# Fitting a minibinder to a DUF192 domain-containing protein

This site on the DUF192 domain-containing protein of a Micrarchaeota archaeon presents phenylalanines, leucines and a methionine, largely on loops, with arginines nearby. A binder has to cover an uneven, oily surface while leaving its charges and backbone groups access to water or hydrogen-bond partners.

Target sequence: MQCASILKNDRILWTALAAKTLFEKARGLMFRAKAIPLLFDFGRDGSRANAIHSIFCPVFDAVFLNERKRVVCIMENVKPFQLLLYSQKPCRFLIELPQGESRKVKMGDSLRWG

Starting binder sequence: EFYKYSSEQTKEGMRNFEKEFKEIKSDGKLPEALRMIYEIIHEAMAKGGGKFSPEMKEFFKKFKKLVESQ

Structure prediction before any mutation:
């Protein structure tokens, strides 16, 4: 997987791995001892269609962004063994993070990478 | 090594699983990602069964049954 530096106001918040393939996205954080920063691109805006899971994942934080890379949903301390988690607002991108790391951003923040 | 789940985390997951599966089923086809999740777990259990608690194995059996019913 390739790395991506995720920035807010020209400050690097995280260096994340980019999950690109369907397998990489399905695996995500599965069977890891601790969450690591992961970046997902769903390819288009969606709410329920862009659902994620936490099956056999550690506890993690999730930050959902719309197509303009603005934060639209933050889930802190996502519990394991959930099958259907999604942002009520349409999102295109997801950043999965170690527990607590989502506190570096707020709703509406504009992020960039790439 | 992977994350150590509490008994309560696993039990909560089991309680919610059928509800969440019904929501996915009402949307039509079983998503391809769900089948891949099943295969990832199956491979992991085949290679390292001693790492899985009885409760985690029970969760997988329930998951397998629901996936196969489609």
């Amino acid at each position: 997987m390739q790395c991506a530096s995720i920035l807010k106001n020209d400050r690097i918040l995280w260096t994340a791995l980019a999950a690109k393939t369907l397998f990489e996205k399905a695996r995500g954080l599965m069977f890891r001892a601790k969450a690591i920063p992961l970046l997902f691109d769903f390819g288009r805006d969606g709410s329920r269609a862009n659902a994620i899971h936490s099956i056999f994942c550690p506890v993690f934080d999730a930050v959902f962004l719309n197509e303009r890379k603005r934060v639209v949903c933050i889930m802190e301390n996502v519990k394991p063994f959930q099958l259907l988690l999604y942002s009520q607002k349409p999102c295109r991108f997801l950043i999965e993070l170690p527990q607590g790391e989502s506190r570096k951003v707020k709703m509406g923040d504009s992020l960039r990478w790439g | 090594e992977f994350y150590k789940y509490s008994s309560e985390q696993t039990k909560e997951g089991m309680r919610n699983f059928e509800k969440e599966f019904k929501e996915i089923k009402s949307d039509g086809k079983l998503p391809e990602a769900l089948r891949m999740i099943y295969e990832i777990i199956h491979e992991a259990m085949a290679k390292g069964g001693g790492k899985f608690s009885p409760e985690m194995k029970e969760f997988f059996k329930k998951f397998k049954k629901l996936v196969e019913s489609q």

The 70-residue binder has three helices. Its opening loop reaches target Phe31, Arg32 and Phe56, helix 1 runs past target Pro80 to Leu84, helix 2 covers the target from Leu22 to Phe31, and helix 3 meets target Ile55, Phe56 and Phe81.

All structures and binding outcomes here are computed predictions, and none comes from an assay. Each trial makes swaps in the binder and is compared with the parent sequence, meaning the best design so far.

## The rim and the helical faces

Trial 1, p.Phe2Ala/p.Asp27Tyr, underperforms in silico. In the opening loop, Ala2 loses the ring's contacts with target Phe31 and Arg32, and neighbouring binder Tyr3 loses its backbone hydrogen bond to that arginine. On helix 1, Tyr27 trades a salt bridge with target Arg48 for a glancing contact. Either swap could be responsible.

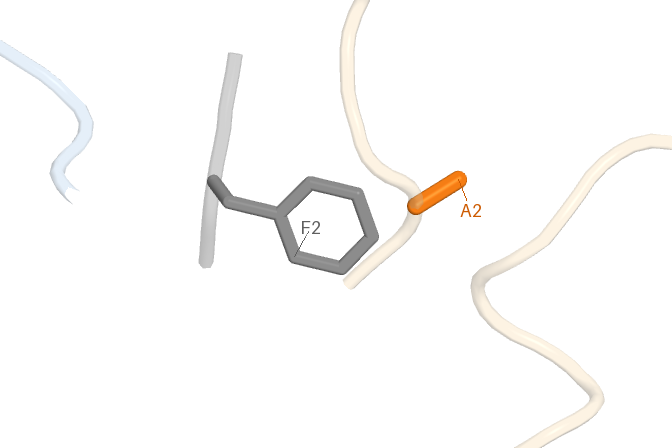
The p.Phe2Ala swap with the old binder laid onto the new pose, old side chain gray and new orange; target residues, blue in close-ups, are too distant to appear. In every panel, a dashed line is a polar contact in that particular model; the description keeps to bonds found in a majority of the models.

Trial 2, p.Glu23Val/p.Met36Gly, is predicted to weaken binding. Met36 on helix 2 lies across target Leu22, Phe23 and Ala26, whereas glycine has no side chain to cover them and may loosen the helix. Binder position 23 only grazes the target in either form, though the salt bridge from Asp27 to target Arg48 disappears.

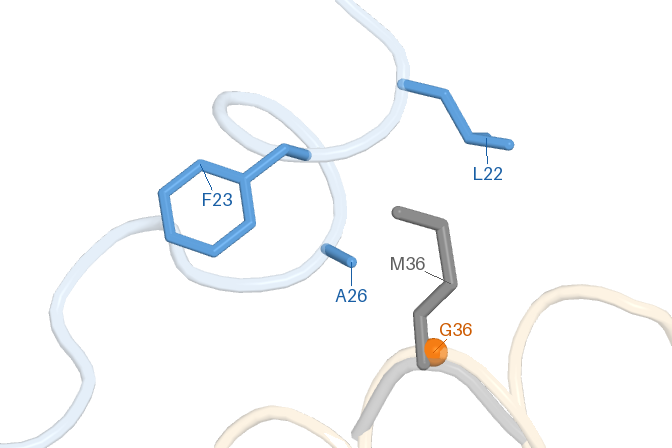
The p.Met36Gly swap beside target Leu22, Phe23 and Ala26.

In trial 3, p.Phe21Lys/p.Phe59Leu underperforms the parent sequence in silico. Lys21 on helix 1 gives up target Leu83, while Leu59 on helix 3 keeps target Phe81 but loses Ile55 and Phe56. Thinner hydrophobic coverage is the likely cost.

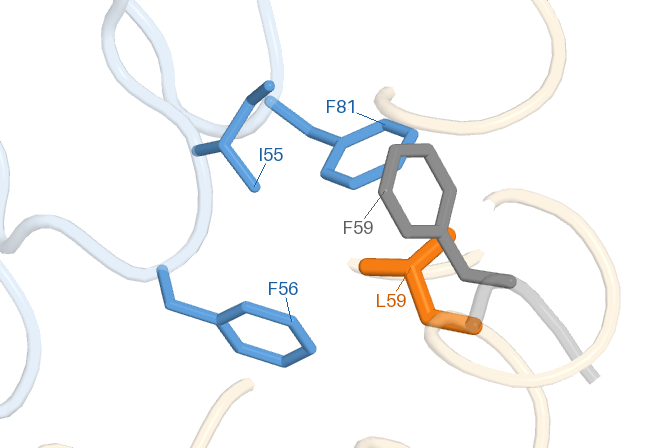
The p.Phe59Leu swap with target Ile55, Phe56 and Phe81.

## Around target Pro80 and Phe31

Trial 4, p.Gln9Leu/p.Gly13Leu, is predicted to weaken binding greatly. On the parent's helix 1, Gln9 rests on target Pro80 and Gly13 skims target Phe81. Leucines might crowd this approach, but the variant cannot be placed reliably, so its contacts are unknown.

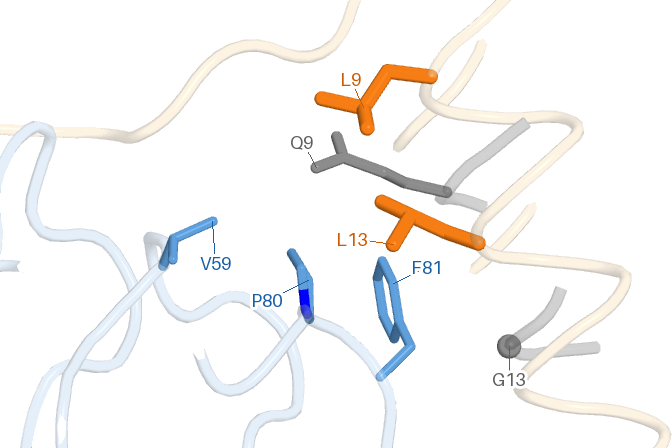
The p.Gln9Leu/p.Gly13Leu swaps near target Val59, Pro80 and Phe81.

With p.Glu1Asp/p.Ala44Leu, trial 5 underperforms badly in silico. Beforehand, the binder's terminal Glu1 hardly engages the target, and Ala44 on helix 2 touches target Phe31. The variant gives no trustworthy bound arrangement, leaving the loss unexplained.

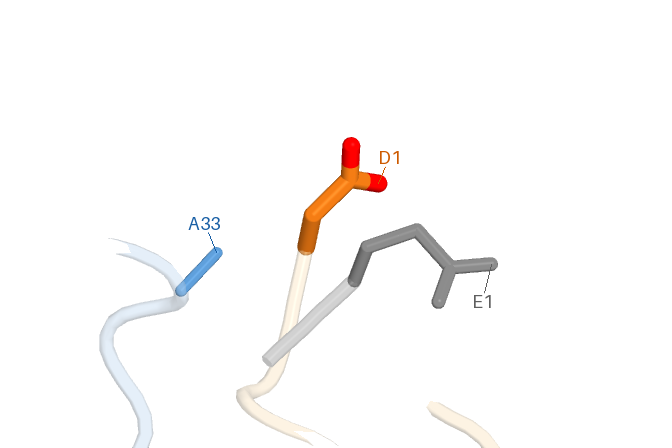
The p.Glu1Asp swap near target Ala33.

Trial 6, p.Ala44Asp/p.Met56Arg, is predicted to weaken binding sharply. Asp44 keeps target Phe31 and adds a salt bridge to target Arg27. Arg56 on helix 3 still meets target Phe56, but binder Phe52 loses that ring. Charge where methionine lay against an aromatic surface may cost more than the salt bridge returns.

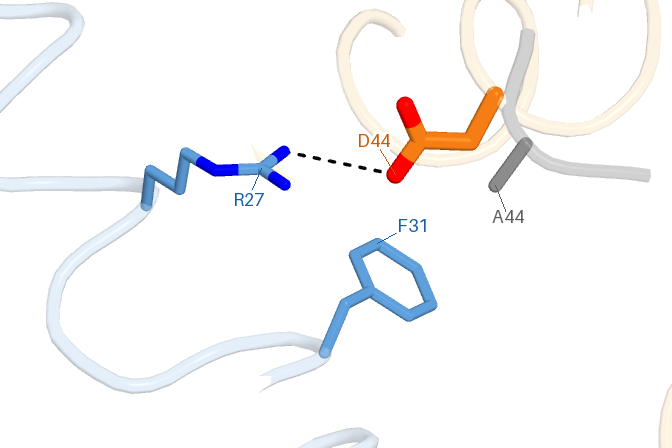
The p.Ala44Asp swap with target Arg27 and Phe31.

In trial 7, p.Gln9Asn/p.Ile41Phe underperforms by a wide margin in silico. The parent's Ile41, on helix 2, fits among target Met30, Phe31 and Phe56, where a ring may be too large. Asn9 shortens the side chain that reached target Pro80. No dependable pose emerges to test either explanation.

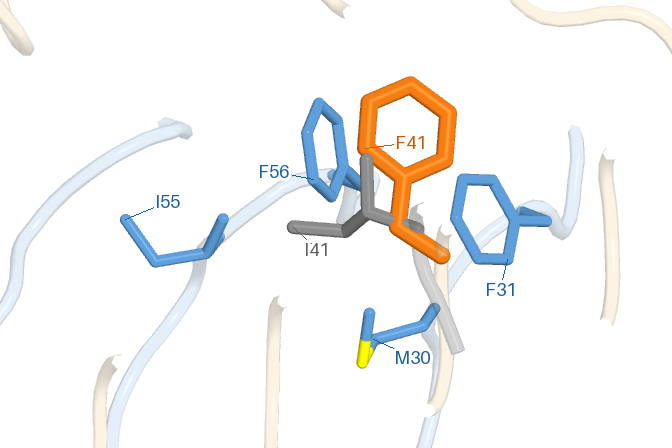
The p.Ile41Phe swap among target Met30, Phe31, Ile55 and Phe56.

Trial 8, p.Phe2Tyr/p.Glu32Val/p.Phe52Tyr, is predicted to weaken binding. Both new loop tyrosines retain target Phe31, but Tyr2 loses target Arg32 and Tyr52 loses target Phe56. Val32 on helix 2 largely withdraws from target Leu22. The added hydroxyls may shift the rings, though no swap is isolated.

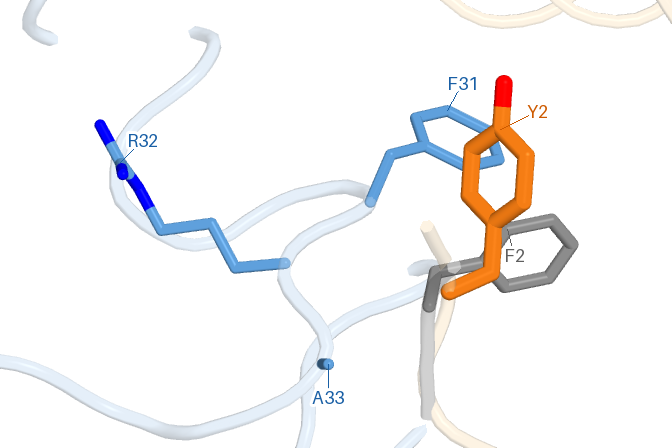
The p.Phe2Tyr swap beside target Phe31, Arg32 and Ala33.

Trial 9, p.Tyr5Phe/p.Ala33Met, outperforms in silico and becomes the parent sequence. In the opening loop, Phe5 gives up hydrogen bonds to the backbone of target Phe56 and Cys57, yet still nestles against both, along with target Pro80 and Phe81. Met33 on helix 2 turns a marginal contact with target Ala26 into steady packing. The hydroxyl appears dispensable here, and added nonpolar contact may supply the gain.

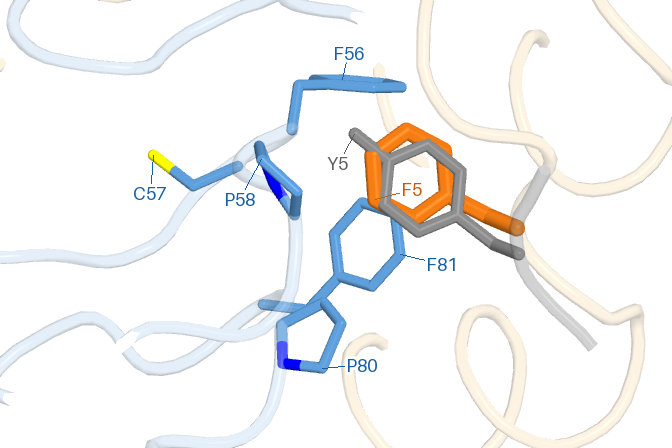
The p.Tyr5Phe swap with target Phe56, Cys57, Pro58, Pro80 and Phe81.

## The central helix and the loops at target Arg48 and Leu83

In trial 10, p.Glu20Ala/p.Ile37Phe is predicted to weaken binding severely. Alanine removes the helix 1 side chain that hydrogen-bonds to the backbone of target Leu83. Phenylalanine enlarges a helix 2 residue seated among target Met30, His53 and Ile55. Crowding is plausible, but the variant's placement is too uncertain to show it.

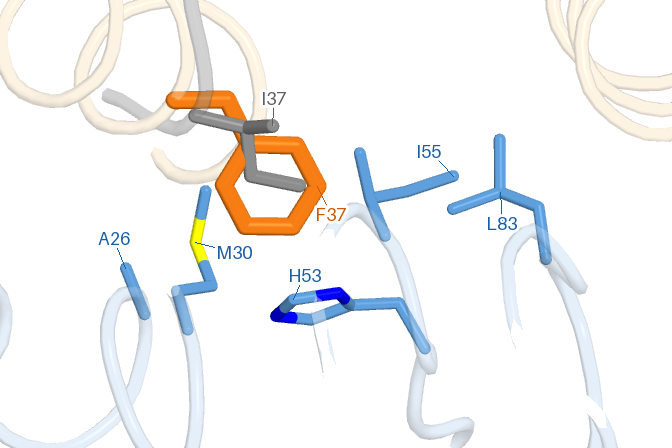
The p.Ile37Phe swap among target Ala26, Met30, His53, Ile55 and Leu83.

Trial 11, p.Asp27Tyr/p.Ala44Lys, is predicted to strengthen binding, and both swaps carry forward. Asp27 only brushes target Arg48 in this parent, whereas Tyr27 lies against it and forms a hydrogen bond. Lys44 keeps alanine's contact with target Phe31, perhaps through its long hydrocarbon stem. Tyr27 also appears in trial 1, so its value seems to depend on, or be masked by, accompanying swaps.

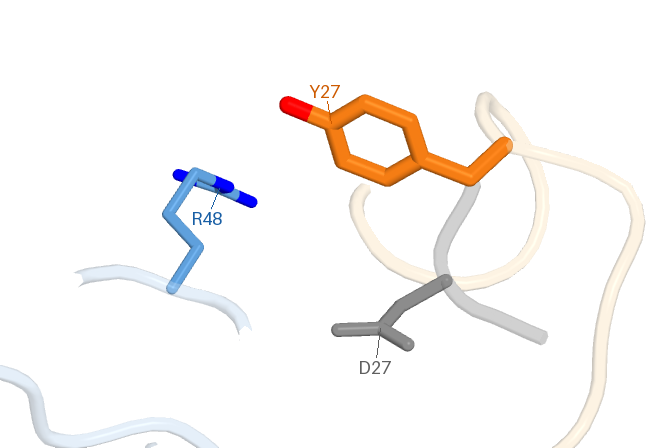
The p.Asp27Tyr swap beside target Arg48, with the old binder laid onto the new pose.

With p.Phe2Gly/p.Lys44Ala, trial 12 underperforms heavily in silico. Ala44 still touches target Phe31, but Gly2 loses it, and binder Tyr3 loses both target Pro58 and its backbone bond to target Arg32. The resemblance to trial 1 suggests that Phe2 holds the opening loop in position.

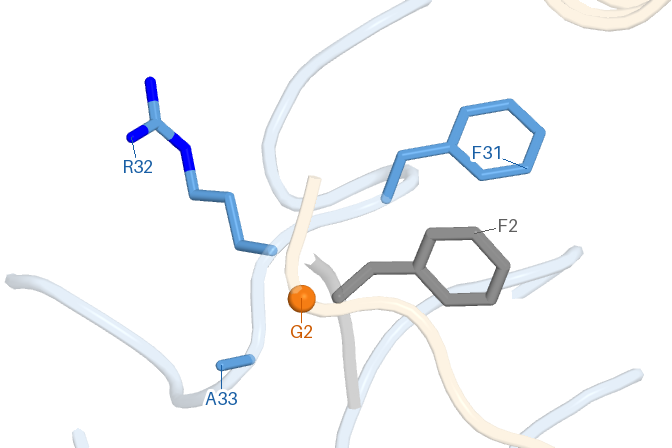
The p.Phe2Gly swap near target Phe31, Arg32 and Ala33.

Trial 13, p.Gln9Glu/p.Glu20His/p.Lys29Tyr, outperforms in silico and gives the next parent sequence. In the loop after helix 1, Lys29 has no lasting contact, whereas Tyr29 lies against target Ala51, Ile52, Leu83 and Leu84 and hydrogen-bonds to the target backbone at Ile52 and Leu84. A ring with a polar tip suits such mixed surroundings. Glu9 settles onto target Pro80, while His20 gives up target Gln82 and Leu83. Tyr29 is the likeliest contributor, though it is not tested alone.

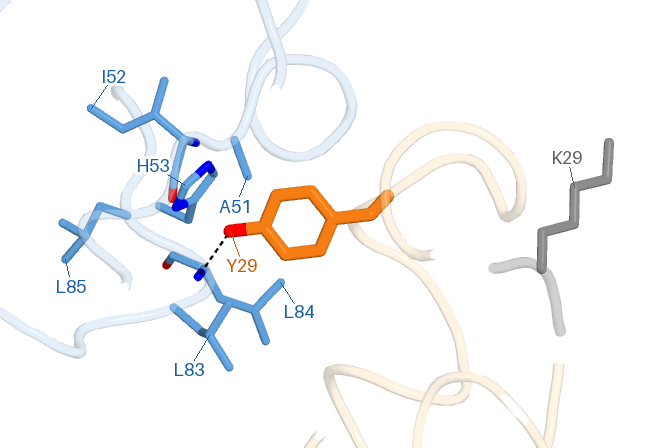
The p.Lys29Tyr swap among target Ala51 to His53 and Leu83 to Leu85, with the old binder laid onto the new pose.

## The opening loop and the patch at target Phe56

In trial 14, p.Phe2Gly/p.Ile24Val is predicted to weaken binding greatly. Val24 on helix 1 preserves contact with target Leu83 and Leu84. Gly2 again loses target Phe31, and binder Tyr3 again parts from target Arg32 and Pro58, which points toward the loop as the cause.

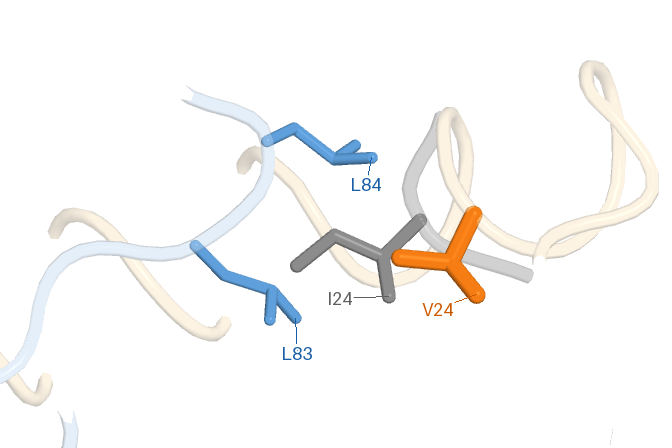
The p.Ile24Val swap beside target Leu83 and Leu84.

Trial 15, p.Phe5Met/p.Ile24Thr, underperforms by a large margin in silico. Met5 retains target Phe81 but loses Phe56, Cys57 and Pro80, and the smaller, more polar Thr24 keeps target Leu84 without Leu83. Binder Tyr3 also loses its backbone bond. Both swaps probably leave hydrophobic surface uncovered.

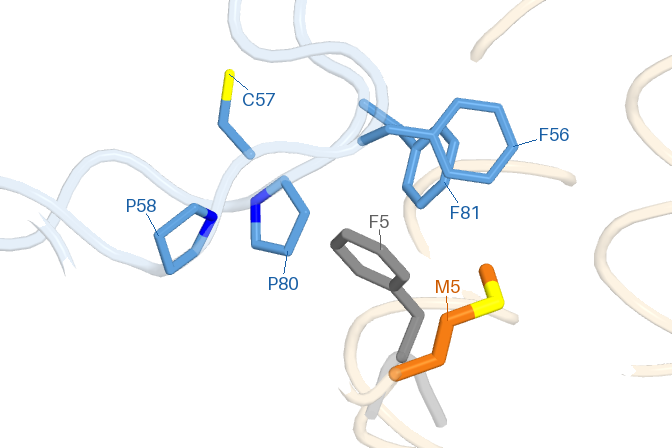
The p.Phe5Met swap with target Phe56, Cys57, Pro58, Pro80 and Phe81.

Trial 16, p.Lys22Glu/p.Ile41Val, is predicted to strengthen binding and becomes the parent sequence. Val41 releases target Met30 but keeps Phe31 and Phe56, and position 22 on helix 1 stays off the interface. Binder Tyr27 gains target Ala51 and hydrogen bonds to the backbone of target Arg48 and Ala49, while binder Tyr29 loses target Ala51 and Ile52. The smaller valine may let the binder settle differently.

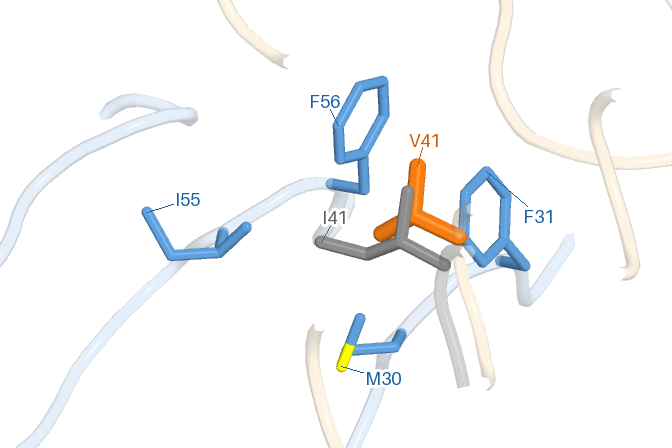
The p.Ile41Val swap among target Met30, Phe31, Ile55 and Phe56.

## The outskirts of the interface

In trial 17, p.His42Lys/p.Gln70Leu underperforms severely in silico. Neither position, on helix 2 and at the binder's C-terminus, engages the target before or after. Binder Tyr27 loses its new backbone bonds and target Ala51, but the contacts do not reveal why.

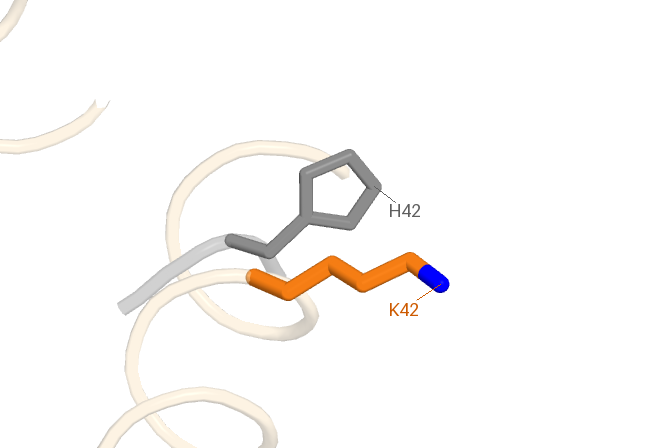
The p.His42Lys swap, with no target residue close enough to draw.

Trial 18, p.Arg15Lys/p.Ser26Lys, is predicted to weaken binding. Both helix 1 positions lack stable target contacts in either form, yet binder Tyr27 loses the same interactions as in trial 17. An indirect effect from adjacent Lys26 is possible.

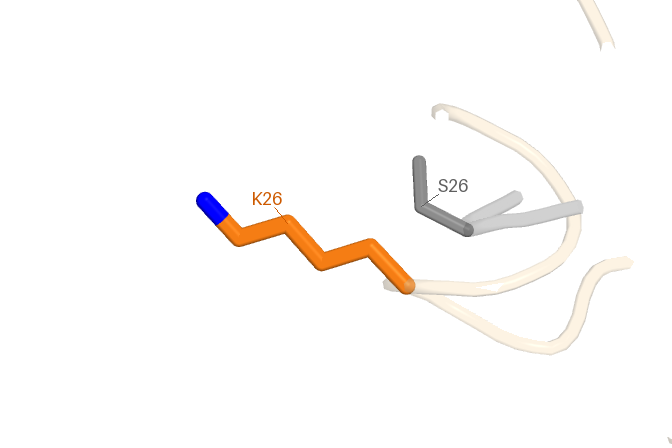
The p.Ser26Lys swap, with no target residue within drawing range.

## The whole interface

The best design overall comes from trial 16 and far outperforms the start in silico. It carries p.Tyr5Phe/p.Gln9Glu/p.Glu20His/p.Lys22Glu/p.Asp27Tyr/p.Lys29Tyr/p.Ala33Met/p.Ile41Val/p.Ala44Lys.

Final binder sequence: EFYKFSSEETKEGMRNFEKHFEEIKSYGYLPEMLRMIYEIVHEKMAKGGGKFSPEMKEFFKKFKKLVESQ

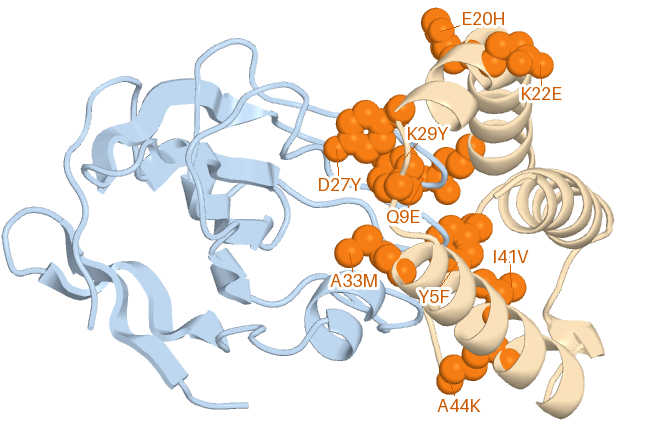
The final complex, with the target pale blue, the binder pale orange and side chains that differ from the start as orange spheres.

The predictions favor phenylalanine at binder positions 2 and 5, flanking the backbone bond from Tyr3 to target Arg32. Along helix 2 they favor aliphatic side chains: Met33 and Met36 over target Leu22 and Ala26, Ile37 and Ile40 against target Met30, and a compact Val41 by target Phe31 and Phe56. Binder Ile24, Phe52, Met56 and Phe59 extend the hydrophobic cover, and Lys44 is accommodated beside target Phe31. Tyrosines at binder positions 27 and 29 combine packing with hydrogen bonds to the target's loop backbone.

The predictions disfavor designs that strip side chains from binder positions 2 or 36, put rings at 37 or 41, or introduce charge at 21 or 56, although each of these swaps comes with another. Even swaps away from the target deserve a check that Tyr27 keeps its modelled hydrogen bonds.